# An antibody Fv against a bacterial PepSY domain-containing protein

A helical glutamate lies at the heart of this site, surrounded by aromatic, aliphatic and basic side chains from the antibody. It belongs to the target, a bacterial PepSY domain-containing protein.

Target sequence: MKAFRFFIVATLVSLSTASIADDDAKIEAAKQAAAETCMTEALERYDSATAISEARKYNKSGMRGYYVDFKVGKNNKKVRCIAQKNGKILITSK

Starting Fv: VH: EVQLVQSGAEVKKPGASVKVSCKASGFTSSNGLYHWVRQRPGQGLEWIGWIDPPIGRTMFDPKFQGKARITVDASISTAYLELSRLRSDDTAVYYCSRGNFDYWGQGTLVTVSS VL: AVVMTQTPLSLPVTLGQPASISCKSSQSLSDFFGEYILNWFQQRPGQSPKRLIYLVSNRSSGVPDRFSGSGSGTDFTLKISRVEAEDLGVYYCWQRVGGLYTFGQGTKLEIK

Modelled complex:
């Protein structure tokens, strides 16, 4: 009697919460993938790289994806890595 | 100071496997790639692949895919190259490199002969 | 697949004179806005390679300023303004395209 009603309420709440958590988890996974890819791309160009931003959405000039900013090399040059949703990577000087 | 020290020379028979080590010391960051490059006698350089130590992701030249394995033991700052099904034309000096190729190991001669 | 072609394969020089080595790719190496992942290496007999130049024109630490790199598109050049005896050896370019690295065949710098 008590368990039956409790299960119905918990099920409805769980379904709604799970749908929101799945969307957030997909965004965080995409951000982490962009940050990892961008770190690798920076390390293929420069002697060293340190991320100075978290991954953030990028939507400019027909490019959609995420960007991460880095300090690279001995001179701490600033660069921006854009990991596009089509899989292309762009690194630009700042 | 910054060093890459590789394991000693190896002599192997065709069909065997070999595992070469590359110990990093003096690096201020653990997030640099380990590259492996070979040089066959009297020839130029050939890129084998790299590993990204924090995430363990690898990339290989297609001619080494399925032949080479690259791993890292982060606890001892050591990368490994494993080659399987060795042939005589795998005889080469094998180098590890870091810092976008600014630092090189001393090389490891692997000789494959019957 | 991208082919890197170095010329010349053998470069006889007189000490104190300039030297120039060309590296040409079969495809454009640009990642975007002319940023090229192209490096130059020196290898003396019996030694590991030594990076001289990275990203076309940046000298590695400890490399003398008589070494310079330039180029764009498919054509890249390493110059030595005045060759010294310690400069003798083999010079390689390499580049990254599509996540893969391709080396040139090498140029042997030797005394005339």

That glutamate is target E44, and heavy L33, heavy W50, light R96 and light Y101 all meet it. Binder residues are labelled heavy or light throughout, and all others belong to the target. Numbering runs sequentially along each chain shown. Every structure here, and every verdict on whether an edit strengthens, weakens or preserves binding, is computed rather than measured. The starting Fv serves as the current lead until a variant outranks it.

## Round 1: light Y54H

Light Y54H is predicted to be unfavorable for binding. This framework position only grazes target R45, whether as tyrosine or histidine. Elsewhere, heavy N31 loses its hydrogen bond to the target A49 backbone, while light F33 gains contact with target L90. The local contacts do not explain the decline.

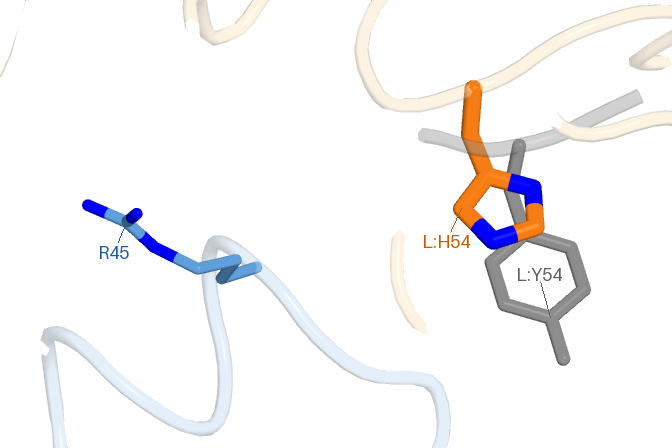
Light Y54H beside target R45, with the old side chain gray, the new one orange and the target residue blue. Only one of the repeated predictions is pictured each time, with dashes for its possible hydrogen bonds; some don't hold up in repeat predictions, and the text doesn't count them.

## Round 2: heavy N100I

Heavy N100I is expected to make the Fv a far less potent binder than the current lead. The CDR-H3 asparagine hydrogen-bonds to the backbone of target R45 and rests against R45 and Y46. Isoleucine's branched, nonpolar side chain cannot make that bond, a plausible cause, although the variant yields no reliable pose.

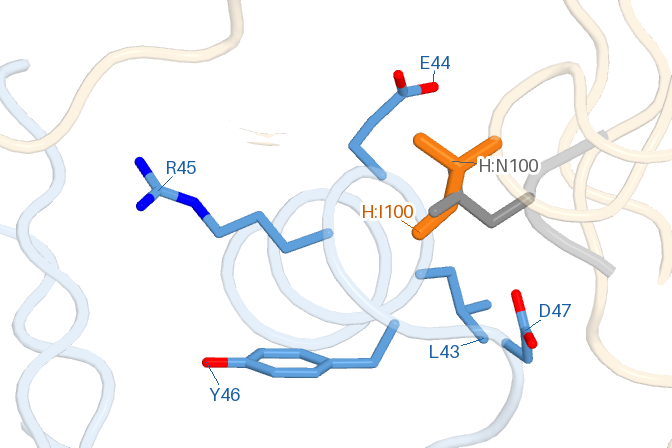
Heavy N100I with target L43, E44, R45, Y46 and D47.

## Round 3: light E35L/R96Y

Versus the current lead, light E35L/R96Y is predicted to be much the weaker binder. Light E35, in CDR-L1, only brushes target I91 to S93, whereas light R96, in CDR-L3, forms salt bridges with target E41 and E44. The variant cannot be placed with confidence. Losing the positive charge may contribute, but the edits are not separated.

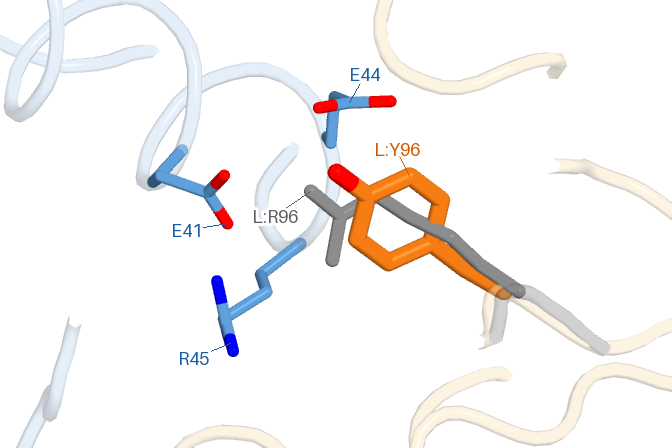
Light R96Y, laid onto the earlier design's pose, with target E41, E44 and R45.

## Round 4: heavy I55Y/G99Q

For heavy I55Y/G99Q, the computed call is worse. In CDR-H2, tyrosine keeps isoleucine's packing against target E36 and adds a hydrogen bond. In CDR-H3, glutamine bonds to the backbone of target D47, which glycine hardly reaches. However, heavy L33 leaves target L43, heavy W50 leaves target T40, and heavy N31 loses its backbone bond. The larger side chains may gain their contacts at the expense of existing ones.

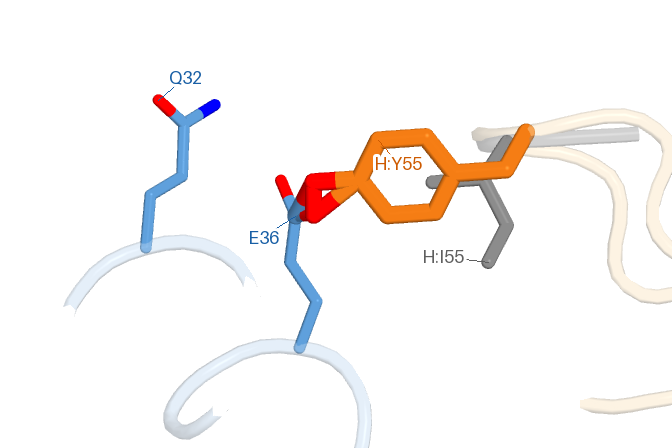
Heavy I55Y with target Q32 and E36, the old binder laid onto the new pose.

## Round 5: heavy D52S/light R96K

With heavy D52S/light R96K, predicted binding is about level with the current lead, which stays in place. Lysine preserves the salt bridges to target E41 and E44, suggesting that either cation can serve. Serine, in CDR-H2, gives up aspartate's hydrogen bond to target T40, and heavy L33 and W50 lose their packing against target E44. The edits could be individually harmless or could offset each other.

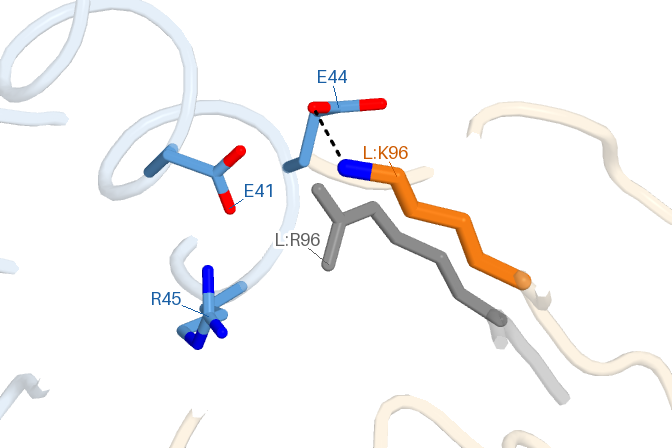
Light R96K with target E41, E44 and R45.

## Round 6: heavy N100Q/light L55R

Heavy N100Q/light L55R is predicted to be strongly unfavorable for binding. Both original residues lie against target R45 and Y46, and no dependable pose emerges for their replacements. Glutamine lengthens the CDR-H3 side chain, while arginine in CDR-L2 would bring a positive charge near target R45. Either could disturb the fit.

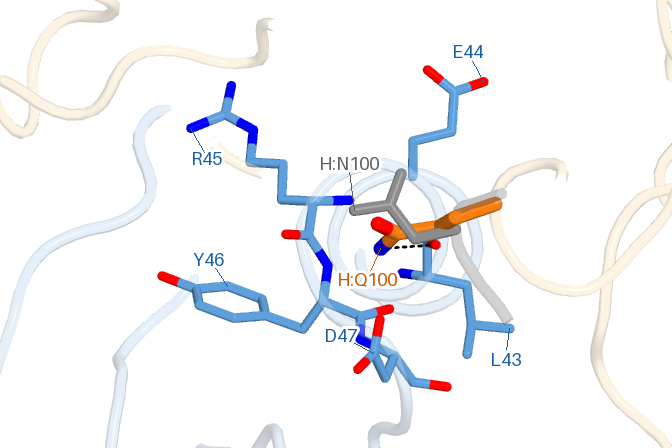
Heavy N100Q with the target segment from L43 to D47.

## Round 7: heavy R57Y

Heavy R57Y is expected to leave the Fv less potent at binding than the current lead. This CDR-H2 arginine hydrogen-bonds to target T40 on an acidic helix. A rigid, neutral ring may suit that surface less than a flexible cation, but the variant's pose is too uncertain to tell.

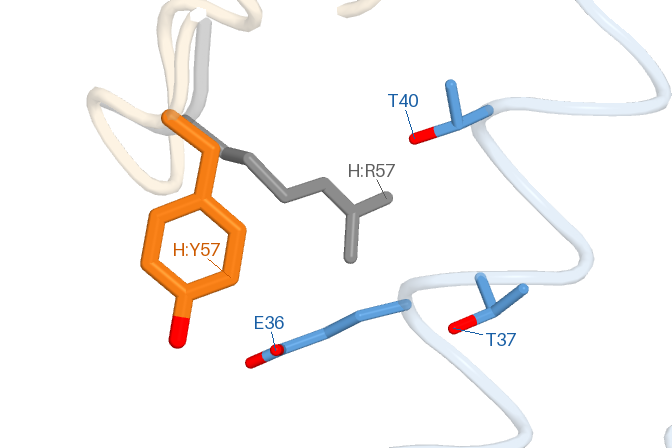
Heavy R57Y, laid onto the earlier design's pose, with target E36, T37 and T40.

## Round 8: heavy D102S

Against the current lead, heavy D102S is modelled as the weaker binder. The CDR-H3 aspartate sits near the like charge of target D47, and serine removes that apparent repulsion without making a lasting contact. The pose shifts, however. New contacts form, including a hydrogen bond from heavy H35 to target E44, but heavy W50 loses its bond to E44 and heavy L33 leaves target L43. The rearrangement may cost more than the charge relief returns.

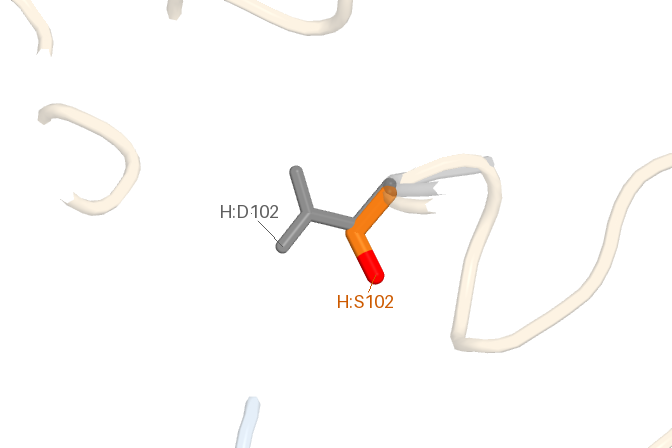
Heavy D102S, the old binder laid onto the new pose, with no target residue near enough to draw.

## Round 9: heavy D52Y

For heavy D52Y, the computed call is far better. Aspartate offers a hydrogen bond to target T40, whereas tyrosine spreads across target M39, T40 and L43. Covering this largely nonpolar patch probably outweighs the polar contacts given up, including those of heavy N31 and R57. Light F33 also settles against target L90. This variant becomes the current lead.

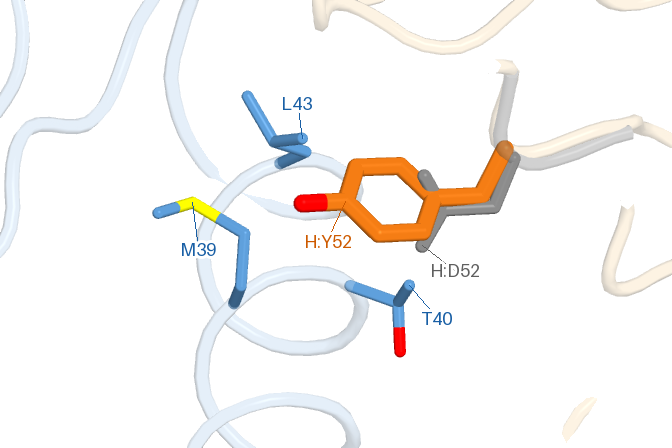
Heavy D52Y with target M39, T40 and L43.

## Round 10: light L55P

With light L55P, predicted binding falls sharply below the current lead. Leucine presses against target R45 and Y46, while proline holds no steady contact. Heavy N100 also loses its packing against R45. Light Y54 gains a hydrogen bond to the R45 backbone, apparently too little to replace the lost cover.

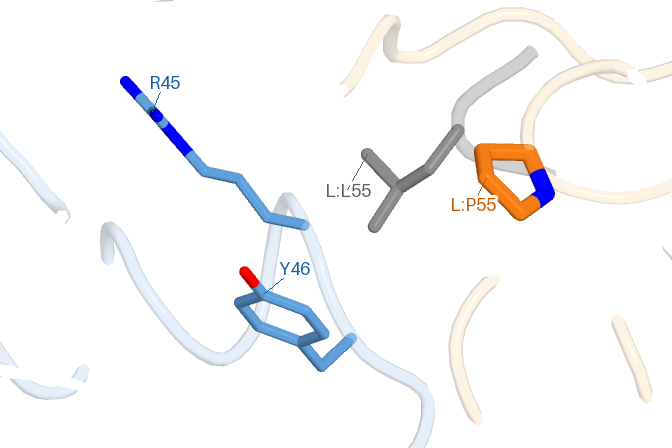
Light L55P with target R45 and Y46.

## Round 11: heavy G32D/L33I

Heavy G32D/L33I is predicted to be highly unfavorable for binding. In CDR-H1, isoleucine retains leucine's contact with target L43 and adds T40. Aspartate, like glycine, only skims L43, but also approaches target D47. These contacts do not account for so large a loss. Charge repulsion or strain from replacing glycine is possible, but neither edit is tested alone.

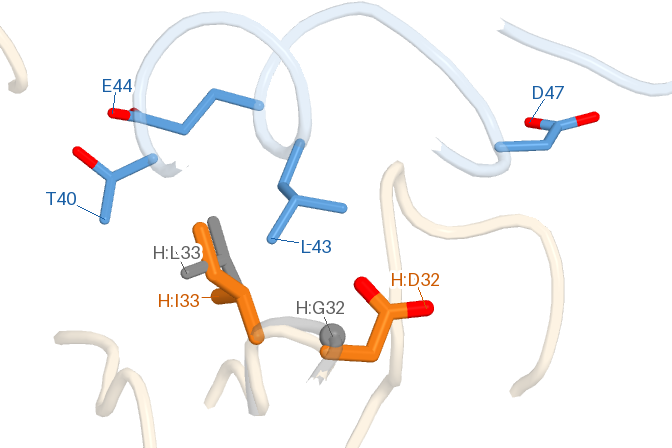
Heavy G32D/L33I with target T40, L43, E44 and D47.

## Round 12: heavy Y52I

Heavy Y52I is expected to render the Fv a less potent binder than the current lead. Isoleucine still meets target T40 but misses M39 and L43, which tyrosine covers. Nonpolar character alone therefore seems insufficient here, and the ring's reach and breadth probably matter.

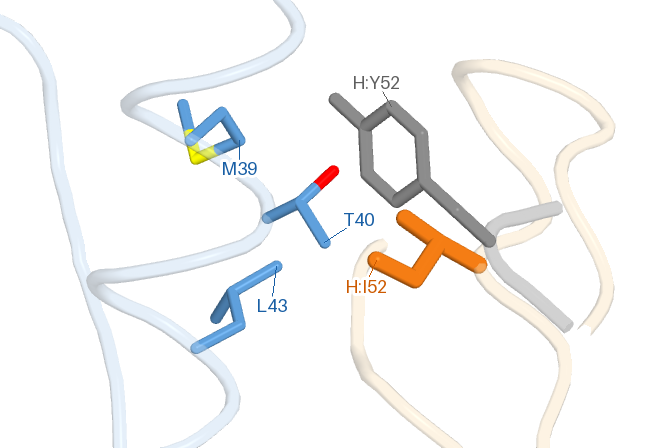
Heavy Y52I with target M39, T40 and L43.

## Round 13: light R96S

Compared with the current lead, light R96S is predicted to be the weaker binder. Serine scarcely reaches target E44, and the salt bridges to E41 and E44 disappear. Together with the tolerated lysine of round 5, this suggests that a long cation is worthwhile despite the nearby positive charge of target R45.

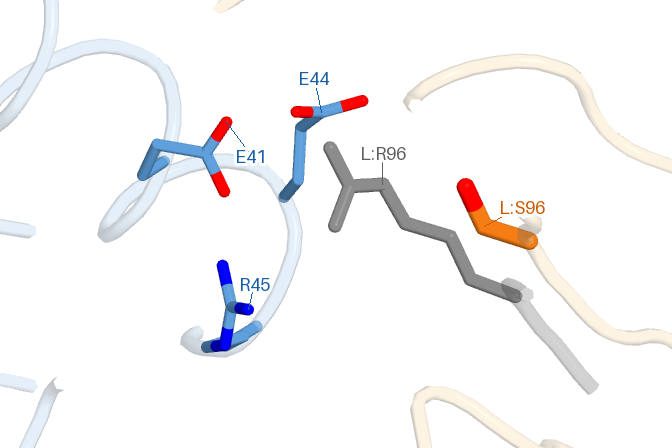
Light R96S with target E41, E44 and R45.

## Round 14: heavy I55S/light F33S

For heavy I55S/light F33S, the computed call is better. Heavy I55 only brushes target E36 in the current lead, whereas serine hydrogen-bonds to it. In CDR-L1, light S33 keeps phenylalanine's contact with target L90 and adds a bond to the target I91 backbone. Heavy Y52 now reaches E36, and heavy R57 regains its bond to target T40. Small hydroxyl side chains may allow a closer fit, though neither edit can be credited alone. Both are carried forward.

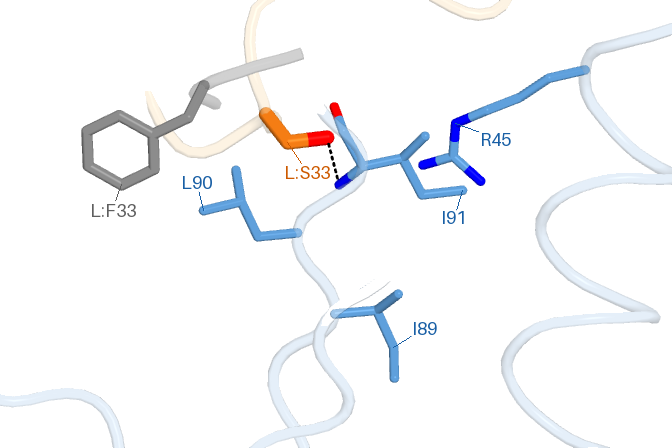
Light F33S with target R45, I89, L90 and I91.

## Round 15: heavy N100Q/light I37D

With heavy N100Q/light I37D, predicted binding drops far below the current lead. Glutamine keeps asparagine's backbone bond and packing at target R45 and Y46. Aspartate, in CDR-L1, loses isoleucine's packing against R45 and lies near the like charge of target E44. Light E35 gains a salt bridge to R45, but heavy R57 releases target E36 and T40. The contacts cast suspicion on the aspartate, yet glutamine also features in round 6 and cannot be cleared.

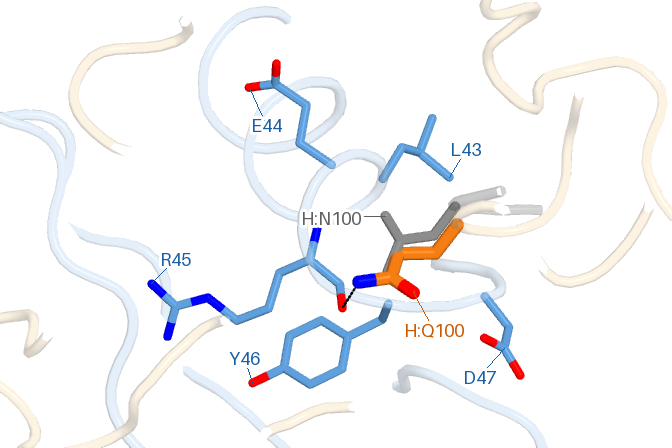
Heavy N100Q with target L43, E44, R45, Y46 and D47.

## The resulting design

The best design is that of round 14, carrying heavy D52Y/I55S and light F33S. It is predicted to bind far better than the starting Fv, and its interface is modelled with confidence.

Final Fv: VH: EVQLVQSGAEVKKPGASVKVSCKASGFTSSNGLYHWVRQRPGQGLEWIGWIYPPSGRTMFDPKFQGKARITVDASISTAYLELSRLRSDDTAVYYCSRGNFDYWGQGTLVTVSS VL: AVVMTQTPLSLPVTLGQPASISCKSSQSLSDFSGEYILNWFQQRPGQSPKRLIYLVSNRSSGVPDRFSGSGSGTDFTLKISRVEAEDLGVYYCWQRVGGLYTFGQGTKLEIK

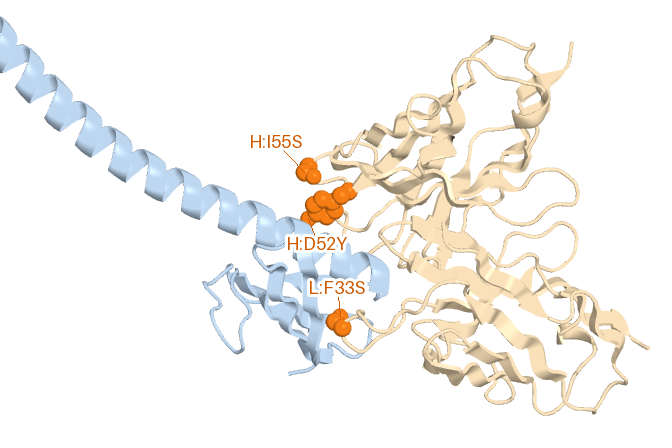
The final complex, with the target pale blue, the binder pale orange and side chains that differ from the start as orange spheres.

## What this target wants from a binder

The predictions favor a broad aromatic side chain at heavy 52, spanning target M39, T40 and L43. They favor a long cation at light 96 for target E41 and E44, with heavy W50 and light Y101 supplying packing and hydrogen bonds around E44. At target R45 and Y46, the preferred arrangement combines the backbone-binding amide of heavy N100 with aliphatic cover from light L55 and I37.

Toward the edges, serines at heavy 55 and light 33 are favored as a pair, bonding to target E36 and the I91 backbone. Heavy R57 adds a salt bridge to E36. Heavy D102 is better retained despite neighboring target D47, and in the final model it pairs with target K74.

The predictions disfavor isoleucine at heavy 100, proline at light 55, histidine at light 54, and loss of the cation at light 96 or heavy 57. New charges near like-charged target residues, at light 37, light 55 or heavy 32, also warrant caution, although that evidence comes only from paired edits.